# Mutating a minibinder against PilX

The target is a bacterial type 4 fimbrial biogenesis protein PilX N-terminal domain-containing protein.

Target sequence: MINTGQMLLVLGALTIFSLTLPSLNQSLLYNDRTLIATNAEMAAMSLAEKVLAEAGAMAFDEVCLTTKPQLTSQLTNINALGPESGESYPQFDDMDDFHGATIRDSITMPSVLFNINSSVSYIDPLNPTTEVGYKTFVKKLVVTVTGPYLINPASEQNVQIKMEQLYSFY

Starting binder: SDELEKILKKLKKKLKKLQKEGKDENDPEYRKLMRKYLAYMAEYVNEKPGGNKYYKMKFEIQGKKDDDRFDKLLKKHQ

Folding the sequences together gives this model.
């Protein structure tokens, strides 16, 4: 036989438990999503930096593989930027090969497939925020990384990791 | 920084003056000054890389690497 005091204690405990357990569970799920998203962001940033560094270790232009250009007219035409026939990542030999390239990575964060898109453009050396439609000795590489866990954990909206790097031949 | 901005502005003015005199990347003086300008510009950009959590911008001088690679090719064929 349960008395009134014991009944109130049981009901009170059940009420507190019923109110707190769903809230705690939601907080734990949110923390897990945040940790995965944070790890994915760090991996994507590392990937983007890796691609930028790889491009920086390569020749500035295809022509630099055989000669040292003296004039901007010797550089790759804007409509010819991109991988040559038979060239694919990681077999690129110059920075222009990254224009329009798509790179896929499943090693940096196991069981996560990252897609990396890159583009190359010419930049005005005197105004480095300005992309130009003519050949110069300054280029910009833009790397964009996407993947399944690259999301804002609060809004659950997709995000992209985007890095830009300027490269000067001078 | 304000010091870098002043230096860049002064060098940019000198470069534009050389362009007005008809000099370009073929002129050693122009290339030397441009190289100096871009070294300071790289320092300026890298001091506070543009962007936020999802976007960043950096600057790298690459011409030295190509010079070294080309010099290696010449030595290999000597």
């Amino acid at each position: 036989m349960i008395n009134t005091g014991q009944m109130l204690l049981v009901l009170g405990a059940l009420t507190i438990f019923s109110l707190t357990l769903p809230s705690l569970n939601q907080s734990l799920l949110y923390n897990d999503r945040t940790l995965i998203a944070t790890n994915a962001e760090m991996a994507a940033m590392s990937l983007a930096e890796k691609v930028l560094a790889e491009a920086g270790a390569m020749a500035f232009d295809e022509v630099c593989l055989t000669t040292k250009p003296q004039l901007t007219s010797q550089l790759t035409n804007i409509n010819a930027l991109g991988p040559e026939s038979g060239e694919s990542y990681p077999q690129f030999d110059d920075m222009d090969d990254f224009h329009g390239a798509t790179i896929r990575d499943s090693i940096t964060m196991p069981s996560v497939l990252f897609n990396i898109n890159s583009s190359v453009s010419y930049i005005d050396p005197l105004n480095p925020t300005t992309e130009v439609g003519y050949k110069t000795f300054v280029k910009k590489l833009v790397v964009t990384v996407t993947g399944p866990y690259l999301i804002n954990p609060a809004s659950e909206q997709n995000v992209q990791i985007k890095m830009e790097q300027l490269y000067s031949f001078y | 920084s304000d010091e870098l901005e002043k230096i860049l502005k002064k060098l940019k003015k000198k470069l534009k003056k050389l362009q007005k005199e008809g000099k370009d990347e073929n002129d050693p003086e122009y290339r030397k000054l441009m190289r100096k300008y871009l070294a300071y510009m790289a320092e300026y950009v890298n001091e506070k890389p543009g962007g936020n959590k999802y976007y960043k911008m950096k600057f790298e001088i690459q011409g030295k690497k190509d010079d070294d690679r080309f010099d290696k090719l010449l030595k290999k064929h000597q």

All structures and outcomes here are computed predictions, and none is a measurement.

## 1. Lys53 to Leu

The binder's loop residue Lys53 forms a salt bridge with target Glu41. Mutating it to Leu is predicted to weaken binding, so the starting binder remains the best design so far. Leucine finds no lasting partner, and losing the charge pair is the likely cost.

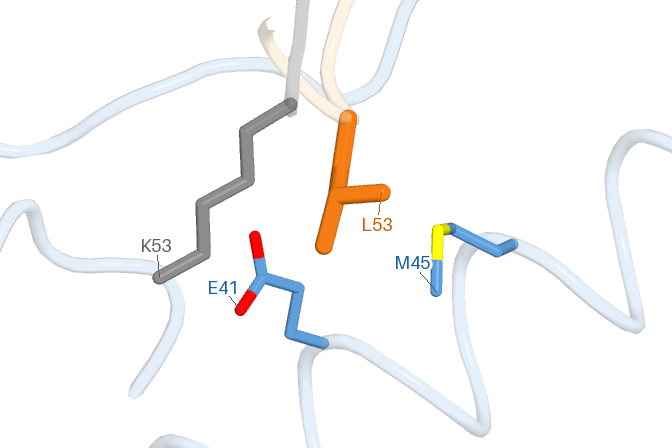
Lys53 to Leu near target Glu41 and Met45, with the old side chain gray, the new one orange and target residues blue. Each close-up shows one of several predicted models, with close polar atoms joined by dashes; some don't hold up in repeat predictions, and the text doesn't count them.

## 2. Lys12 to Ile, Asp66 to Leu

Lys12, in the binder's first helix, hydrogen-bonds to target Leu126 and Asn127; Asp66, in its third, bonds to the target's Phe60 backbone. This mutant is less likely to bind, by the model. Ile12 loses contact, while Leu66 lies against target Cys64, Lys68 and Phe169. Neither side chain can hydrogen-bond, which may outweigh the new packing.

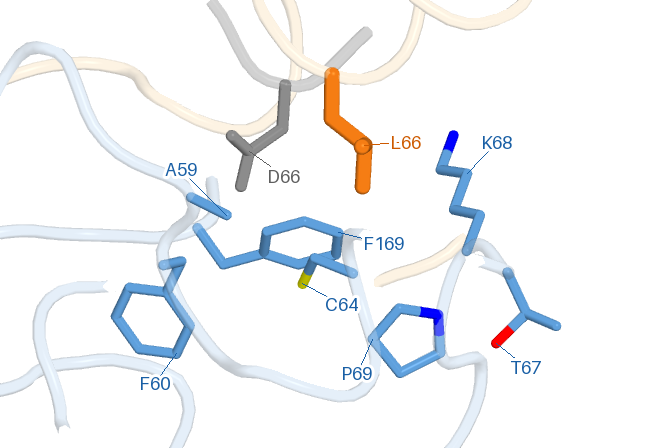
Asp66 to Leu among target Phe60, Cys64, Lys68 and Phe169.

## 3. Leu15 to Met, Lys65 to Leu, Asp66 to Met

Binder Leu15 touches target Leu126, while Lys65 and Asp66 hydrogen-bond to the target backbone at Gly56 and Phe60. Together the mutations are predicted to be harmful. Met15 only grazes its partner, Leu65 disengages, and Met66 meets target Cys64 and Phe169. Lost backbone bonds are again a plausible cause.

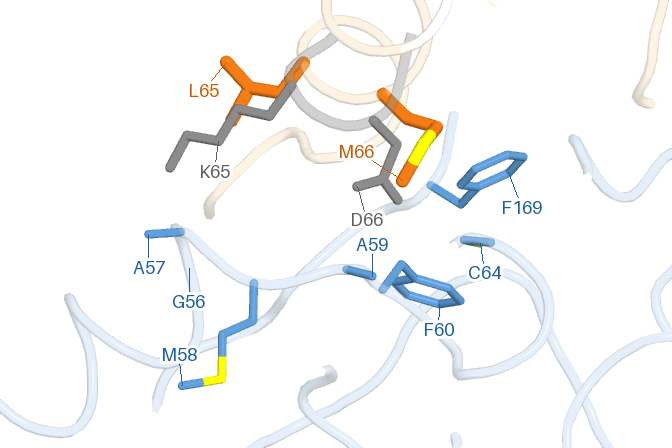
Asp66 to Met and Lys65 to Leu near target Gly56, Phe60, Cys64 and Phe169.

## 4. Phe70 to Leu

Phe70, in the binder's third helix, rests on target Thr67. Leucine here is predicted to be damaging. It touches target Thr66 and Thr67, so local contacts do not explain the result. Elsewhere, binder Arg31 nears the like-charged target Lys68, which may contribute.

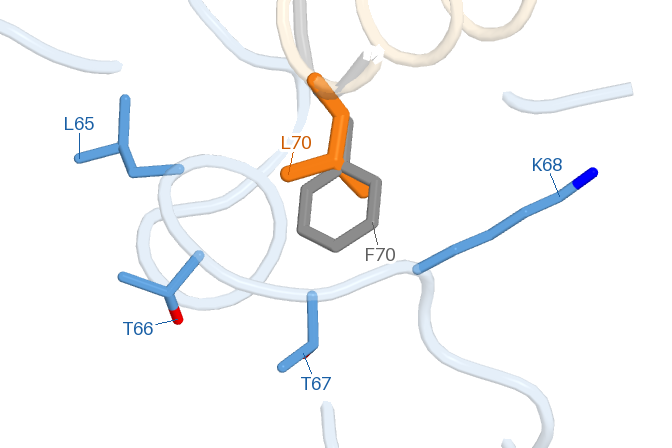
Phe70 to Leu beside target Thr66, Thr67 and Lys68.

## 5. Glu25 to Val, Met41 to Phe

Binder loop residue Glu25 touches target Phe137 and hydrogen-bonds to Tyr170; Met41, in the binder's second helix, touches target Pro128. The pair is predicted to strengthen binding and is carried forward. Val25 nestles among target Phe137, Phe169 and Tyr170, while Phe41 spans target Pro128, Thr129 and Leu166. Both seem to suit these largely nonpolar patches, though their contributions cannot be separated.

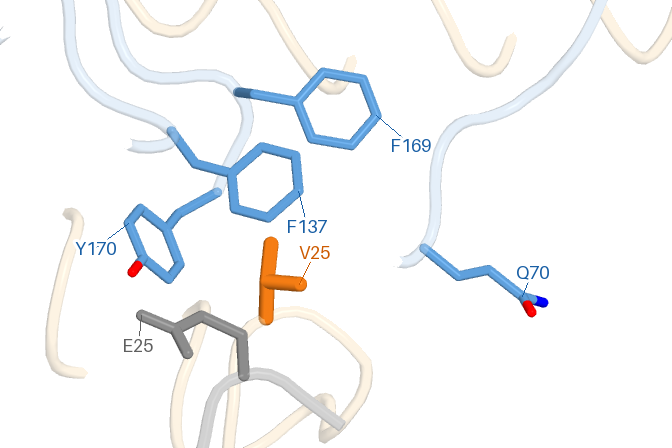
Glu25 to Val near target Phe137, Phe169 and Tyr170, with the old binder overlaid on the new pose.

## 6. Phe41 to Leu, Lys58 to Thr

Binder Phe41 covers target Pro128, Thr129 and Leu166; Lys58, on the binder's strand, pairs its backbone with target Glu164 and Leu166. The model rates this mutant less likely to bind than the best design so far. Leu41 reaches only Pro128, and Thr58 gains a hydrogen bond to target Gln165 but loses the one to Glu164. Reduced packing or poorer strand pairing could be responsible.

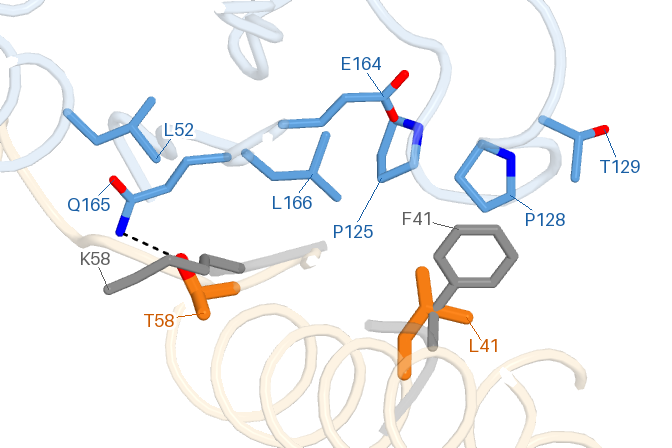
Lys58 to Thr and Phe41 to Leu with target Pro128, Thr129, Gln165 and Leu166.

## 7. Lys58 to Arg

Besides pairing backbones, binder Lys58 lies against target Gln165. Arginine is predicted to be tolerated, with no clear gain, and is not retained. It adds a hydrogen bond to Gln165 and preserves the strand pairing, which may matter more here.

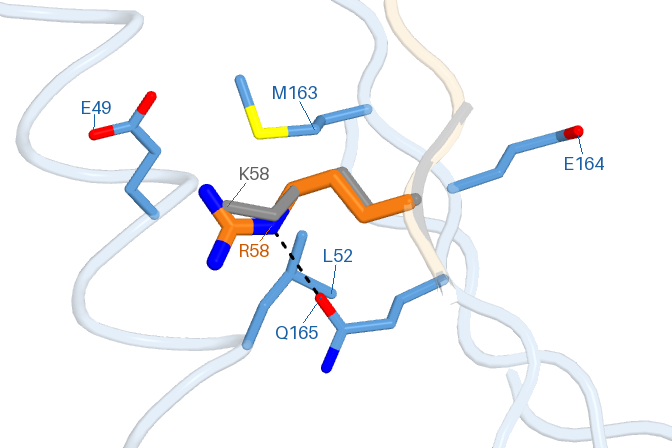
Lys58 to Arg near target Glu49, Glu164 and Gln165.

## 8. Asn26 to Tyr

Binder loop residue Asn26 touches target Gln70 and hydrogen-bonds to its backbone. The mutation is predicted to be advantageous and joins the best design so far. Tyr26 contacts target Lys68, Pro69, Gln70 and Phe169 and bonds to the Pro69 backbone. The ring probably helps by covering more surface while still offering a polar group.

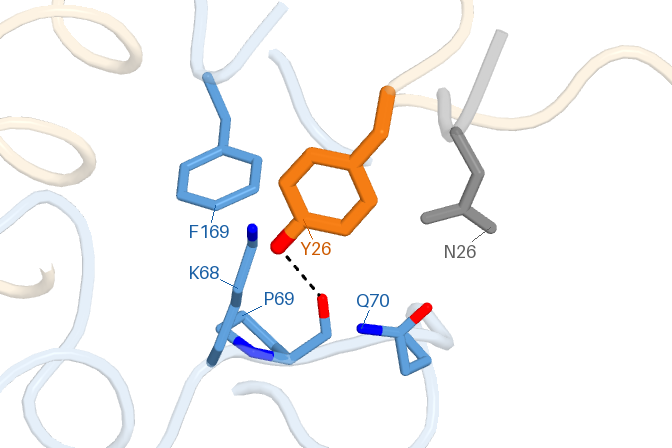
Asn26 to Tyr with target Lys68, Pro69, Gln70 and Phe169.

## 9. Arg35 to Tyr

From the binder's second helix, Arg35 leans on target Tyr170 and hydrogen-bonds to its backbone. The replacement is predicted to weaken binding. Tyr35 holds no stable contact, suggesting that a rigid ring cannot replace arginine's long, flexible hydrogen-bond donor.

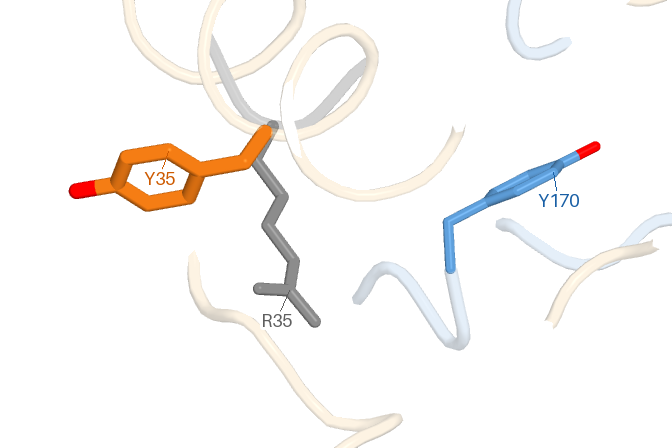
Arg35 to Tyr beside target Tyr170.

## 10. Met57 to Glu

Met57, on the binder's strand, lies across target Glu164 and Leu166. Binding becomes less likely, by the model. Glu57 engages neither, plausibly because its negative charge is repelled by the first and poorly suited to the nonpolar second.

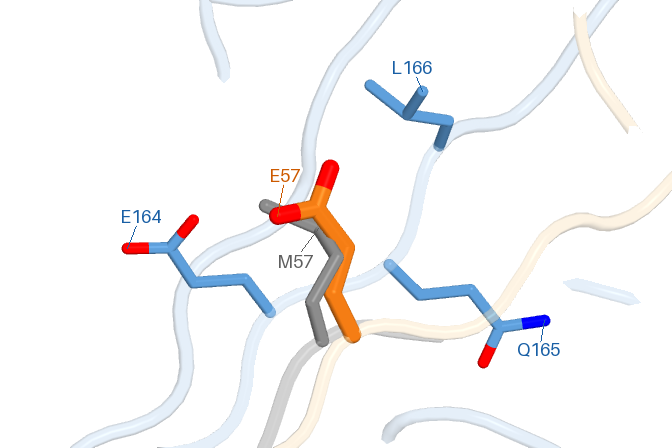
Met57 to Glu near target Glu164, Gln165 and Leu166.

## 11. Lys58 to Asp, Phe59 to Val, Phe70 to Leu

Binder Lys58 touches target Gln165, binder Phe59 covers target Leu166 and Ser168, and binder Phe70 now meets target Cys64 and Thr67 through Pro69. This combination is predicted to be severely damaging. Asp58 keeps the strand pairing, but Val59 loses Ser168, and Leu70 trades Cys64 and Pro69 for target Thr66. Removing both rings, and perhaps placing an acid near target Glu49, could account for the drop.

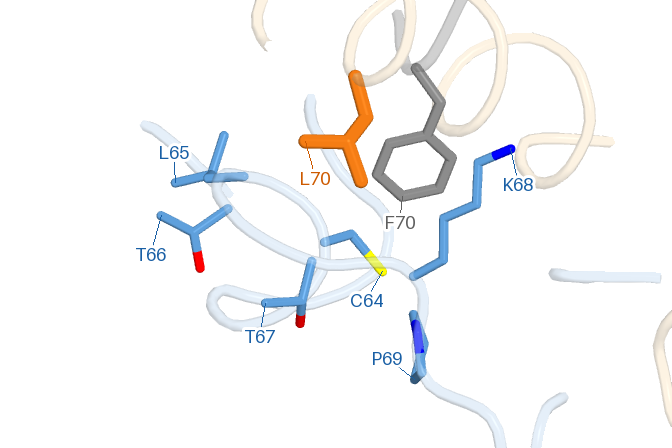
Phe70 to Leu along target Cys64 through Pro69.

## 12. Phe41 to Leu, Phe59 to Gln

Both binder rings touch target Leu166, with Phe41 also on target Pro128 and Thr129, and Phe59 on target Ser168. Replacing them is predicted to be harmful. Leu41 retains only Pro128, and Gln59 merely brushes the target strand. Thinner hydrophobic cover around Leu166 is a likely reason.

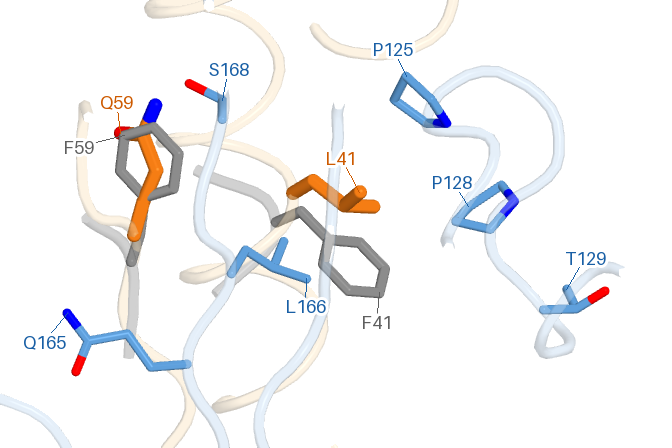
Phe41 to Leu and Phe59 to Gln with target Pro128, Thr129, Leu166 and Ser168.

## 13. Lys53 to Glu, Phe59 to Tyr

Binder Lys53 pairs with target Glu41, and binder Phe59 sits on target Leu166 and Ser168. These mutations are predicted to weaken binding. Tyr59 keeps the packing and adds a hydrogen bond to Ser168, while Glu53 loses the salt bridge. The charge reversal looks the likelier cause, although neither change is tested alone.

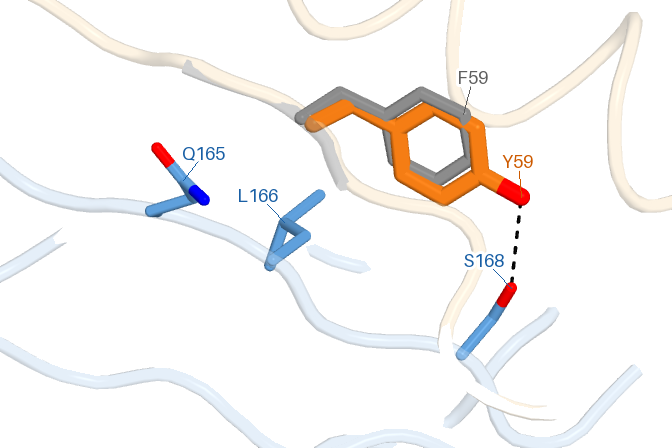
Phe59 to Tyr beside target Gln165, Leu166 and Ser168.

## 14. Leu15 to Asp, Tyr26 to Leu, Tyr54 to Phe

Binder Leu15 meets target Leu126, binder Tyr26 covers the target's Pro69 patch, and binder Tyr54 touches target Glu41, Val159 and Ile161. By the model, the mutant is less likely to bind. Phe54 preserves its contacts, but Leu26 keeps only target Gln70, Asp15 scarcely reaches Leu126, and binder Lys12 lets go of it. Those losses probably explain the result.

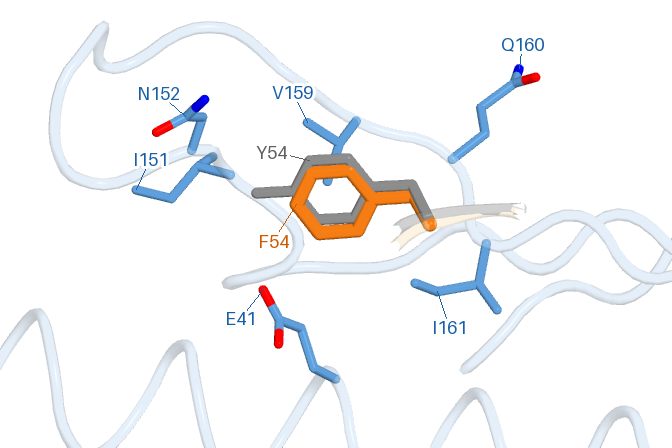
Tyr54 to Phe among target Glu41, Val159 and Ile161.

## 15. Phe41 to Met, Tyr55 to Pro

Binder Phe41 bridges target Pro128, Thr129 and Leu166; Tyr55, on the binder's strand, touches target Lys162 and hydrogen-bonds to Glu164. The predicted effect is damaging. Met41 keeps only Pro128, and Pro55 just skims target Met163. Proline may also distort the strand, since neighbouring Tyr54 loses target Val159 and Ile161.

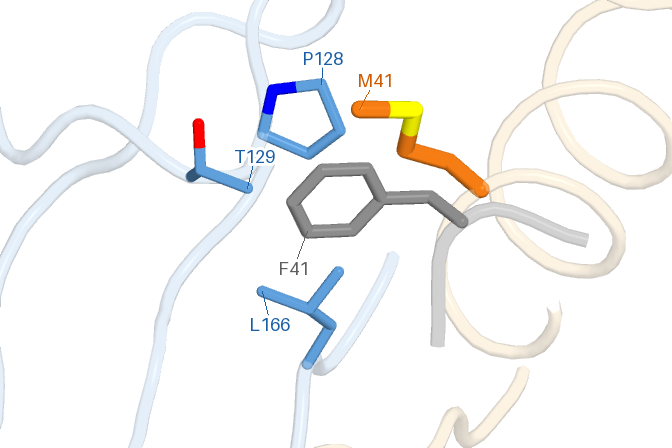
Phe41 to Met with target Pro128, Thr129 and Leu166.

## 16. Lys53 to Leu, Phe59 to Trp, Phe70 to Tyr

These binder residues respectively contact target Glu41, the Leu166 and Ser168 pair, and the loop around Thr67. Changing them together is predicted to be harmful. The binder shifts: Leu53 lands on target Glu164 and Leu166, Trp59 moves to target Lys68 and Phe169, and Tyr70 comes free. The lost salt bridge and bulkier rings may disfavor the original strand alignment.

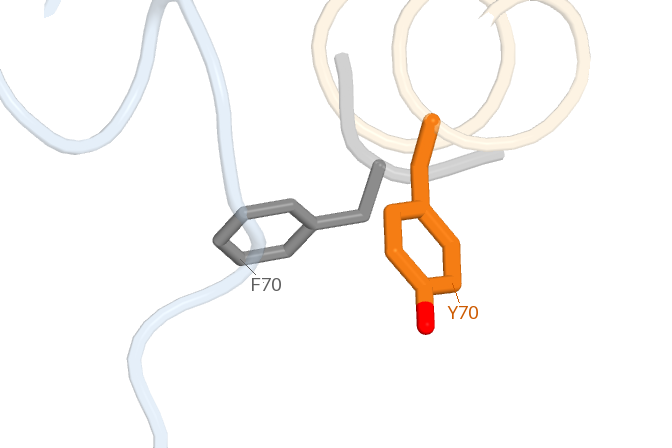
Phe70 to Tyr, with the old binder overlaid on the new pose and no target residue near enough to draw.

## 17. Glu60 to Gln, Gln62 to Leu, Asp66 to Glu

On the binder's strand, Glu60 touches target Gln165 and Tyr167. In its third helix, Gln62 and Asp66 hydrogen-bond to the target backbone at Met58 and Phe60. The mutations are predicted to be helpful, and all are kept. Gln60 hydrogen-bonds to target Gly56 and Gln165, and Leu62 fits against target Gly56, Phe60 and Tyr167. Glu66 keeps the Phe60 bond and adds packing there. A closer polar and nonpolar fit probably contributes, but no single mutation can be credited.

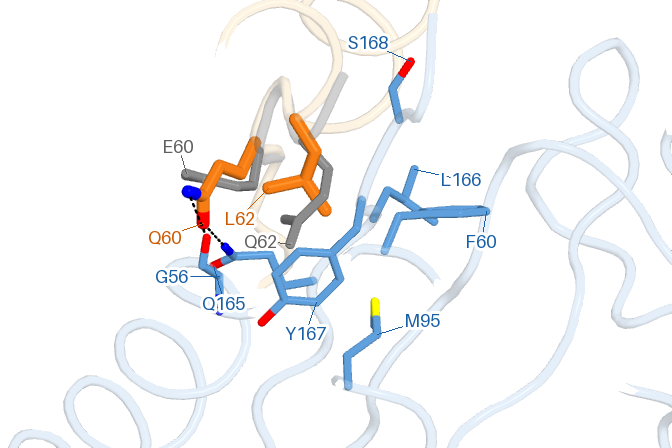
Gln62 to Leu and Glu60 to Gln with target Gly56, Phe60, Gln165 and Tyr167.

## The resulting design and what the target favors

The best design overall carries Glu25 to Val, Asn26 to Tyr, Met41 to Phe, Glu60 to Gln, Gln62 to Leu and Asp66 to Glu. By the model, it is far more likely to bind than the starting binder, and its interface is predicted with confidence.

Final binder: SDELEKILKKLKKKLKKLQKEGKDVYDPEYRKLMRKYLAYFAEYVNEKPGGNKYYKMKFQILGKKEDDRFDKLLKKHQ

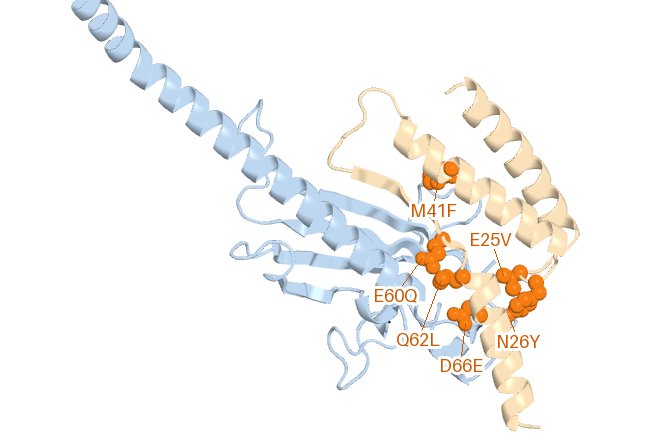
The final complex, with the target pale blue, the binder pale orange and mutated side chains as orange spheres.

The predictions favor a binder whose residues 54 to 62 pair backbones with the target strand from Lys162 to Ser168. Along this binder stretch, they favor nonpolar Met57, aromatic Phe59, Lys or Arg at 58, and the combination of Gln60 and Leu62 with nearby Glu66.

Around that core, they favor broad packing: binder Val25 and Tyr26 near target Phe169, binder Phe41 between target Pro128 and Leu166, and binder Phe70 on the target's Thr67 loop. Among the retained mutations, only Tyr26 shows its benefit alone. The preferred polar anchors are binder Lys53 for target Glu41, binder Arg35 for target Tyr170, and an acid at binder position 66 for the target's Phe60 backbone.

The predictions argue against trading these anchors for hydrophobic groups, shrinking the interface rings, or putting an acid at binder position 57. Proline at 55 and an acid at 58 also look unfavorable, though both appear only alongside other mutations.